The target was a rhamnose mutarotase from a basidiomycete fungus, an enzyme that interconverts the alpha and beta forms of rhamnose.

Target sequence: MPASQPKRVCQIVKLKPESEAEYKQVHAAVWPGVLAAIERAHIVDYSIHYYSPLHLLIANFKYVGNDYEKDMKSVADDPDTQRWWKLTDGMQESFIEGATGSGKDIPWWQELEEVFRFEGQRYSSSD

Starting minibinder, 64 residues: VFLENYNAARMEGLARIGITAAIAAEKIADMSPAQMKERRRLSKEGYETKDPKVLERLLELYRQ

Predicted starting complex, target first:
């Protein structure tokens, strides 16, 4: 039986144009506690890209754990992460009707449908 | 360009008053709800008007 492929998540949110400089500035020195929470949740290869013509932030990460919902709850319960999200939520605007912030019942970031994946030799299901 | 000039002025202003990336994040996270609302209001107004006086008022929040 081939190994299951890792879950990959791609998400979008808008960046308020007045917050662009500040957003980039704070991500140059993300708090160690926030990074530790991401690592404990089995999240790897986490990146955020910015496409300025649409004010679009694009987050992408790979999840290599065994219980996604439990691990995402652990991130949402982390105090450093909660402080971080209060900082960054105010710089962003959600695409989702009724969303009020990160870590709540209505998601803040909009997940995108995966339409193609090729992991290559390092991540082939036959390893 | 209009957006790039404002963003550059904001980055230069923060550097002038000694605010690094780590310091900026901590300052914002420690703001009261009233200060946070004012930061967002001044950020929007400064971006829309390009008024350096509005930017200076915004930078003053980081000095507190």
């Amino acid at each position: 039986m081939p190994a299951s492929q890792p879950k990959r998540v791609c998400q979008i949110v808008k960046l308020k144009p007045e917050s662009e400089a500040e957003y980039k500035q704070v991500h140059a020195a993300v708090w160690p506690g926030v990074l530790a929470a991401i690592e404990r949740a089995h999240i790897v290869d986490y990146s955020i890209h910015y496409y300025s013509p649409l004010h679009l932030l694009i987050a992408n990460f790979k999840y290599v754990g065994n219980d996604y919902e439990k691990d995402m709850k652990s991130v949402a319960d982390d105090p450093d992460t909660q402080r971080w999200w209060k900082l960054t939520d105010g710089m962003q605007e959600s695409f989702i009707e009724g969303a009020t912030g990160s870590g709540k019942d209505i998601p803040w970031w909009q997940e995108l449908e995966e339409v193609f994946r090729f992991e290559g030799q390092r991540y082939s299901s036959s390893d | 360009v209009f957006l790039e000039n404002y963003n550059a002025a904001r980055m230069e202003g923060l550097a002038r008053i000694g605010i690094t990336a780590a310091i900026a994040a901590e300052k914002i996270a420690d703001m009261s709800p009233a200060q946070m609302k004012e930061r967002r209001r001044l950020s929007k107004e400064g971006y829309e008007t390009k008024d350096p006086k509005v930017l200076e008022r915004l930078l003053e929040l980081y000095r507190q």

The site centred on the target helix running from Pro17 to Ala28, with Trp31 in the following loop and Arg83 and Leu87 on a neighbouring helix. All structures and binding effects here were computed, not measured. Each mutant was built on and compared with the best design so far, called the template.

## Mutant 1: A24L

Ala24, in the binder's second helix, only grazed target Gln25. The A24L variant, modelled in complex with the target, was seemingly a far stronger binder and became the template. Leucine reached target Glu22, Gln25 and Val26, probably filling space that a methyl group had left empty.

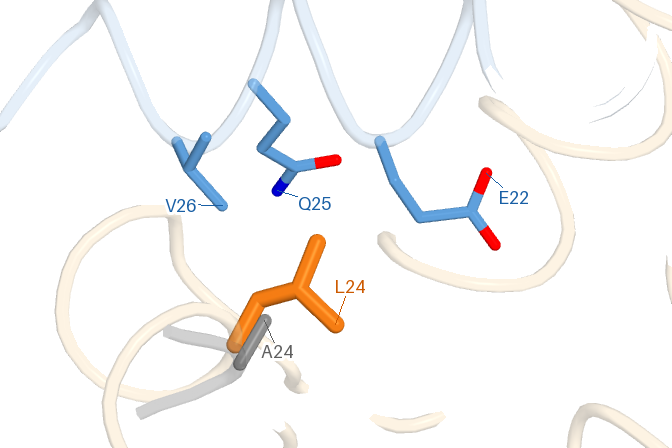
A24L beside target Glu22, Gln25 and Val26, with the old side chain gray, the new one orange and target residues blue. Only one of the repeated predictions is pictured each time, with dashes for its possible hydrogen bonds; some don't hold up in repeat predictions, and the text doesn't count them.

## Mutant 2: A25K

Next door, binder Ala25 rested against target Val26 and Trp31. The A25K form was predicted to grip the target far less tightly. No reliable bound arrangement emerged, perhaps because a long, charged side chain suited this greasy spot poorly.

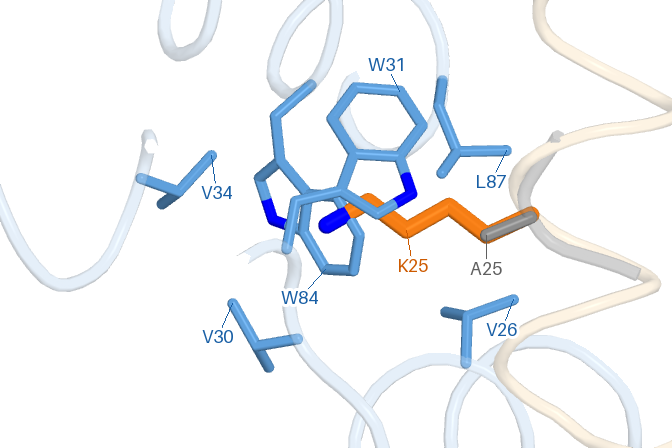
A25K overlaid on the template's pose, among target Val26, Trp31, Trp84 and Leu87.

## Mutant 3: A25M

The same alanine, beside target Val26 and Trp31, became methionine. With A25M in place, predicted engagement was worse than with the template. Methionine additionally reached target Trp84 and Leu87, but binder Asp30 lost its salt bridge to target Arg83. Even nonpolar bulk may have nudged the helix out of place.

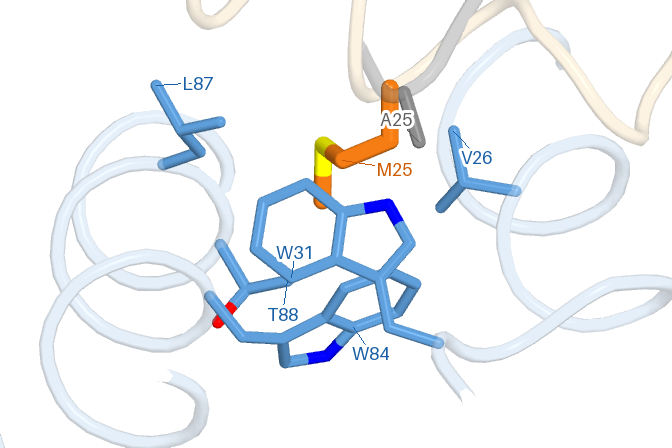
A25M with target Val26, Trp31, Trp84 and Leu87.

## Mutant 4: L24Q

Binder Leu24 lay across target Glu22, Gln25 and Val26. The modelled L24Q variant appeared to be a weaker binder. Glutamine still touched Val26 and hydrogen-bonded to Glu22, but that bond apparently could not replace leucine's broader nonpolar packing.

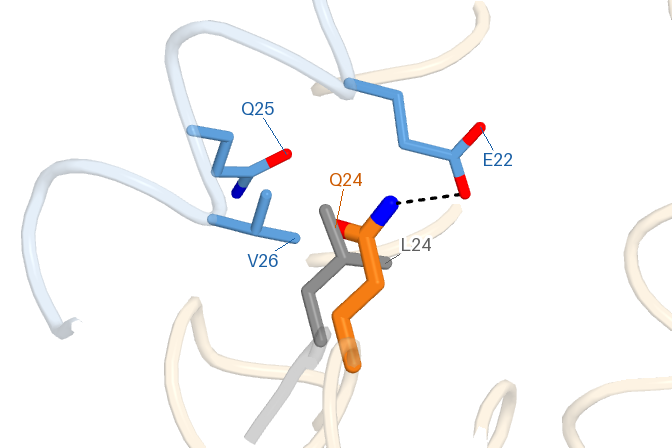
L24Q with target Glu22, Gln25 and Val26.

## Mutant 5: S43N

Ser43, in the binder's third helix, sat against target Glu18. The S43N form was expected to hold on about as tightly as the template, and was not kept. Asparagine preserved that contact and added a hydrogen bond to target Glu22, a gain possibly offset by hydrogen bonds lost from binder Asn7 and Arg10.

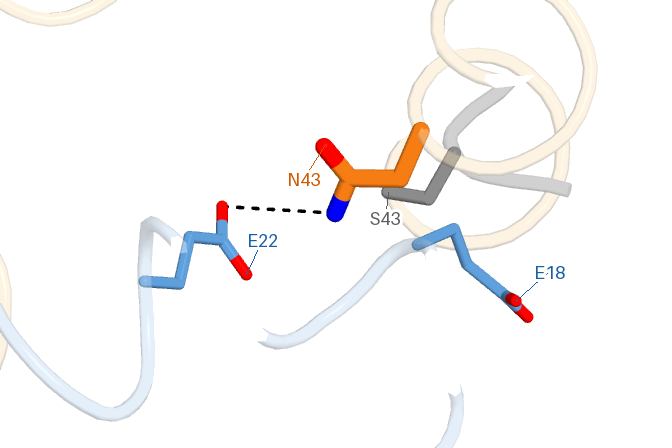
S43N near target Glu18 and Glu22.

## Mutant 6: A21P

Binder Ala21, early in the second helix, touched target Gln25 and Ala28. With A21P in place, the target was engaged better in the prediction, and the substitution was carried forward. Proline kept both contacts, while binder Met11 gained one with target Gln25. Proline restricts the backbone and is often welcome at the start of a helix, so it may have steadied the binding shape.

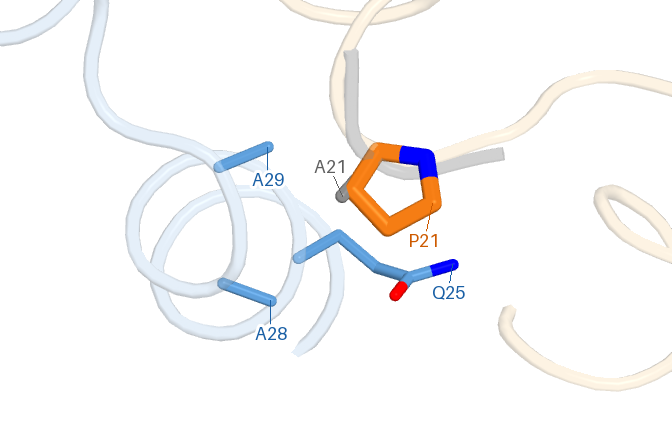
A21P beside target Gln25, Ala28 and Ala29.

## Mutant 7: A25W

Tryptophan replaced binder Ala25, which faced target Val26 and Trp31. Modelled with the target, the A25W variant looked a far weaker binder. It could not be placed with confidence. Alongside lysine and methionine, this suggested that the position had little room to spare.

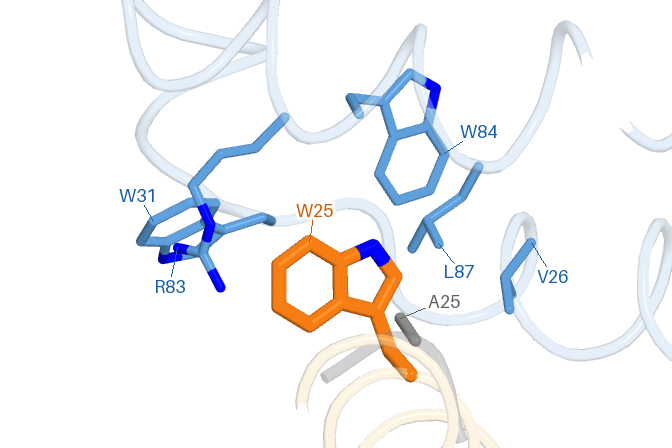
A25W with target Val26, Trp31, Arg83, Trp84 and Leu87.

## Mutant 8: N7M+L24K+E26L

In the template, Asn7 hydrogen-bonded to target Glu20, and Leu24 covered target Glu22, Gln25 and Val26. Binder Glu26 hydrogen-bonded to target Trp31 and paired with target Arg83. The N7M+L24K+E26L form had a far looser predicted grip, with no dependable complex to inspect. Removing polar partners while putting charge at a packing position was plausibly costly, though no single substitution could be blamed.

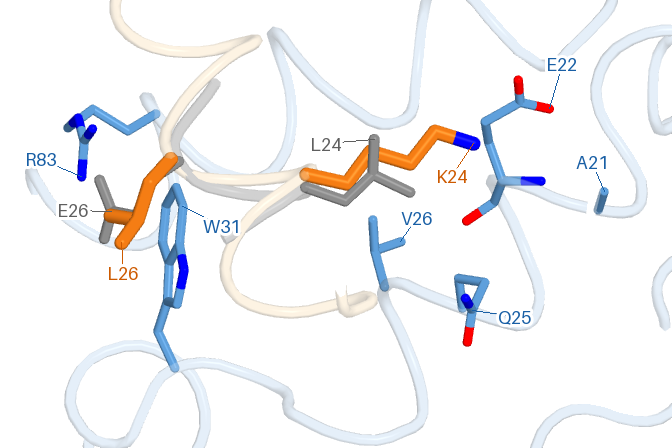
L24K and E26L overlaid on the template's pose, near target Glu22, Gln25, Val26, Trp31 and Arg83.

## Mutant 9: R10L

Arg10, in the binder's first helix, touched target Ala21, formed a salt bridge with target Glu22 and hydrogen-bonded to the backbone of target Glu18. With R10L in place, computed engagement improved, giving a new template.

Leucine gave up both polar bonds but still leaned on target Ala21 and Glu22. Binder Arg39 now paired with Glu22, and binder Asn7 gained a hydrogen bond to the backbone of target Ala21. Arginine is costly to strip of water, so it may have been dispensable when another side chain could meet the same charge.

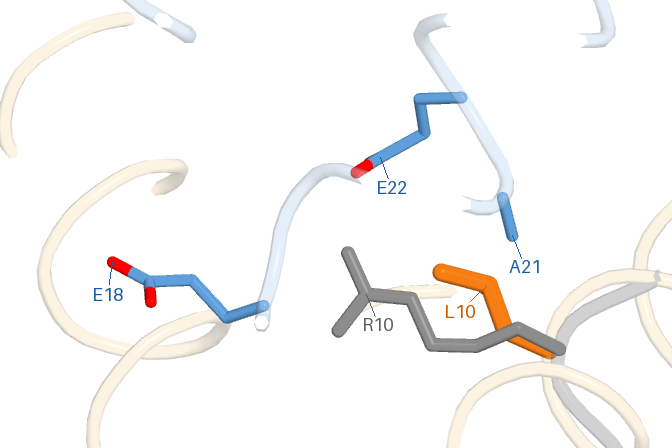
R10L with target Glu18, Ala21 and Glu22.

## Mutant 10: Y62E

Tyr62, in the binder's fourth helix, touched and hydrogen-bonded to target Glu22. The modelled Y62E variant seemed about as good a binder, and the template stood. The new glutamate put a negative charge close to Glu22, so the contacts did not explain this tolerance.

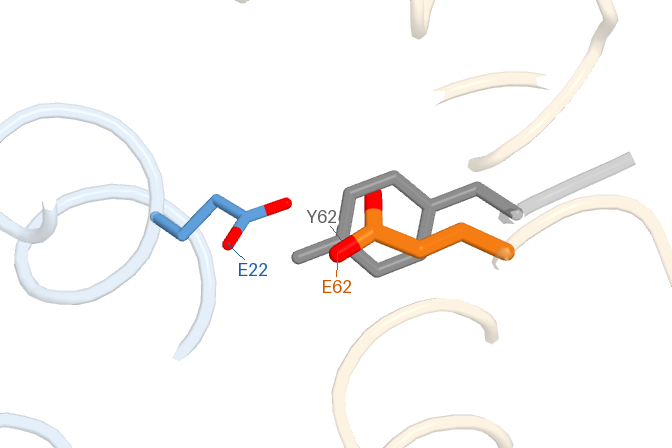
Y62E next to target Glu22.

## Mutant 11: E26A+R39N+Y62S

Binder Glu26 held target Trp31 and Arg83, while binder Arg39 and Tyr62 both bonded to target Glu22. The E26A+R39N+Y62S form was predicted to grip far less tightly. Its placement was uncertain, but shortening all three side chains probably removed polar anchors in two regions at once. Like mutant 8, it lacked Glu26, although that residue was never changed alone.

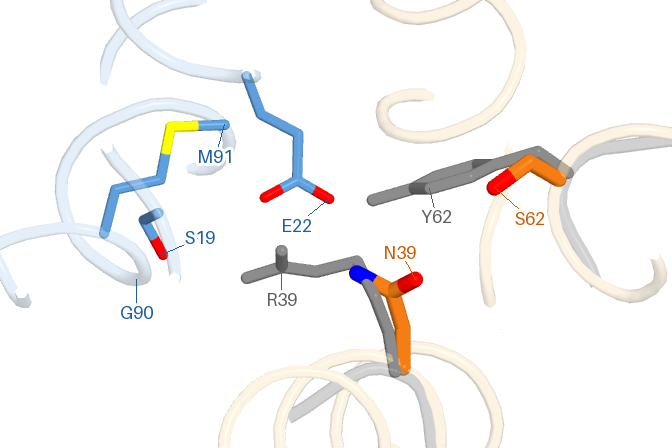
R39N and Y62S overlaid on the template's pose, near target Ser19, Glu22, Gly90 and Met91.

## Mutant 12: Y6F+M11V+R39K

Binder Tyr6 brushed target Glu18, Met11 rested on target Ala21, and Arg39 paired with target Glu22. With Y6F+M11V+R39K in place, the target was expected to be engaged better, and all three were kept. Each new residue made the same contact as its predecessor, including lysine's salt bridge, which left the source of the gain unclear.

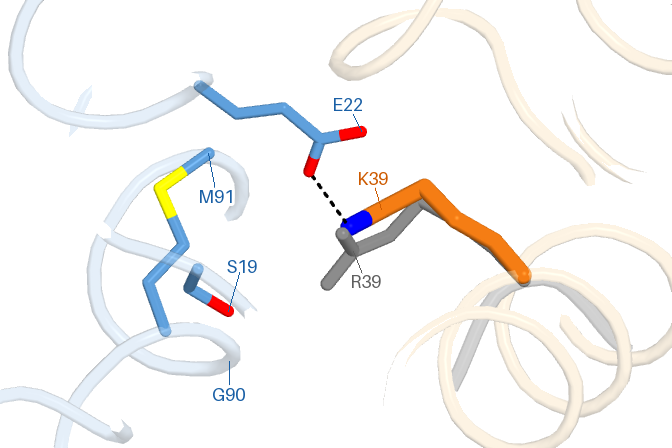
R39K with target Ser19, Glu22, Gly90 and Met91.

## Mutant 13: Y47F

Tyr47, in the binder's third helix, lay against target Pro17 and Glu18. In the modelled complex, Y47F was seemingly no different as a binder, so tyrosine stayed. Phenylalanine made the same contacts, suggesting that the hydroxyl contributed little.

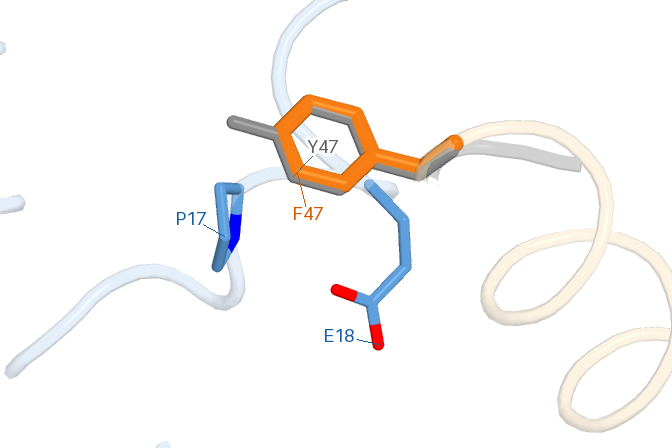
Y47F beside target Pro17 and Glu18.

## Mutant 14: L24F

Phenylalanine replaced binder Leu24, which spanned target Glu22, Gln25 and Val26. The L24F form was computed to hold the target less tightly. The ring met the same residues, but binder Tyr62 lost its packing against Glu22. A flat, rigid ring probably fitted less neatly than branched leucine.

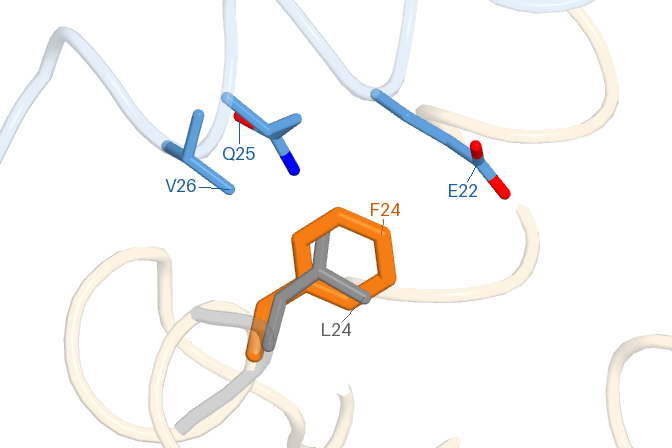
L24F with target Glu22, Gln25 and Val26.

## Mutant 15: K44H

Lys44, in the binder's third helix, made only glancing contact with target Glu18. With K44H in place, predicted engagement roughly matched the template, which was retained. Histidine also scarcely reached Glu18, consistent with a peripheral position.

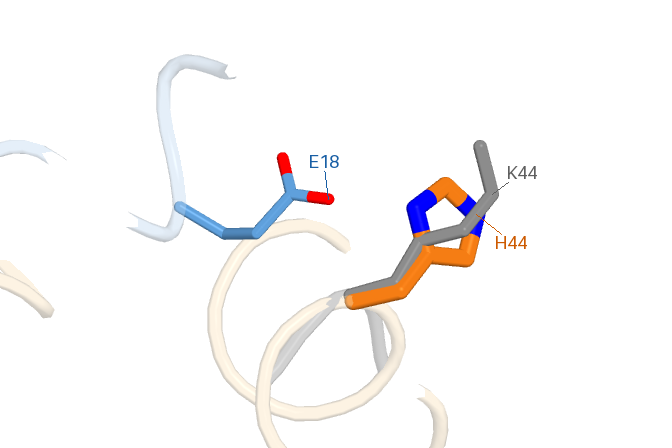
K44H near target Glu18.

## Mutant 16: I28V+S43F+Y47R

Binder Ile28 touched target Leu87, Ser43 touched target Glu18, and Tyr47 covered target Pro17 and Glu18. The modelled I28V+S43F+Y47R variant appeared to be a far weaker binder. Those contacts survived, and binder Phe43 also reached target Glu22. However, binder Asn7 lost its hydrogen bonds to the backbone of target Pro17 and Ala21, and binder Leu10 came away from Glu22. Together, the substitutions may have shifted how the first helix sat.

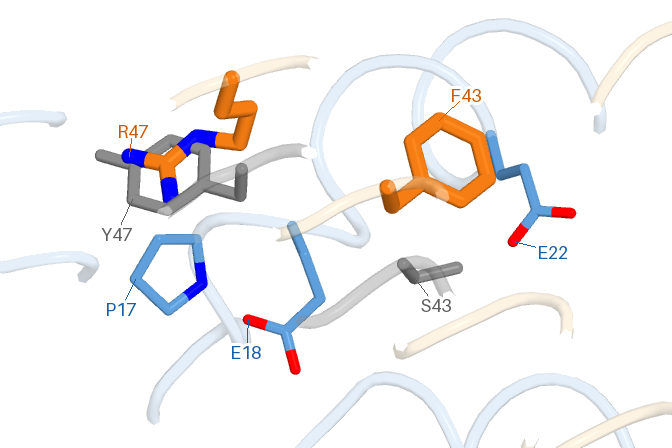
Y47R and S43F with target Pro17, Glu18 and Glu22.

## The final design

Mutant 12 ranked best overall, with far stronger predicted binding than the start and a confidently modelled interface. It carried Y6F+R10L+M11V+A21P+A24L+R39K.

Final sequence: VFLENFNAALVEGLARIGITPAILAEKIADMSPAQMKEKRRLSKEGYETKDPKVLERLLELYRQ

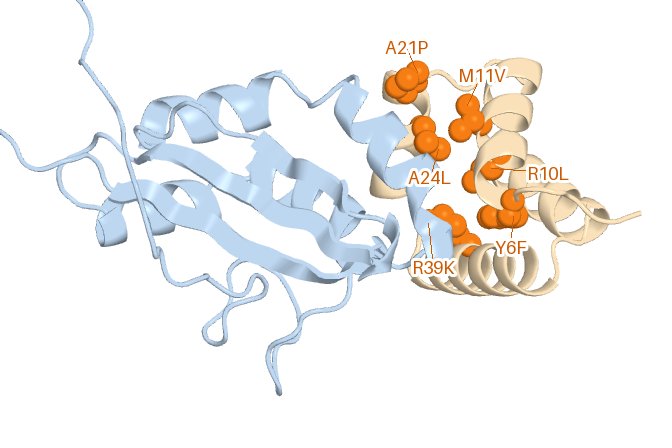
The final complex, with the target pale blue, the binder pale orange and side chains that differ from the start as orange spheres.

## What this target wants

The predictions favored closely fitted nonpolar side chains along the binder's second helix. Position 24 did best with leucine against target Glu22, Gln25 and Val26, ahead of alanine, glutamine and phenylalanine. Position 25 preferred a small alanine against target Val26 and Trp31, and proline suited position 21. On the first helix, leucine outranked arginine at position 10.

Polar contacts framed this packing in the best model. Binder Asn7 bonded to the target backbone, Glu26 to target Trp31 and Arg83, Asp30 to target Arg83, and Lys39 to target Glu22, though their individual worth was not isolated. Position 47 accepted tyrosine or phenylalanine, and positions 43, 44 and 62 each tolerated the one substitution tested alone.

The predictions argued against bulk at position 25, a polar or aromatic replacement for Leu24, and removing several polar anchors together. Extra contacts were no guarantee of better predicted binding when they came at the expense of existing ones.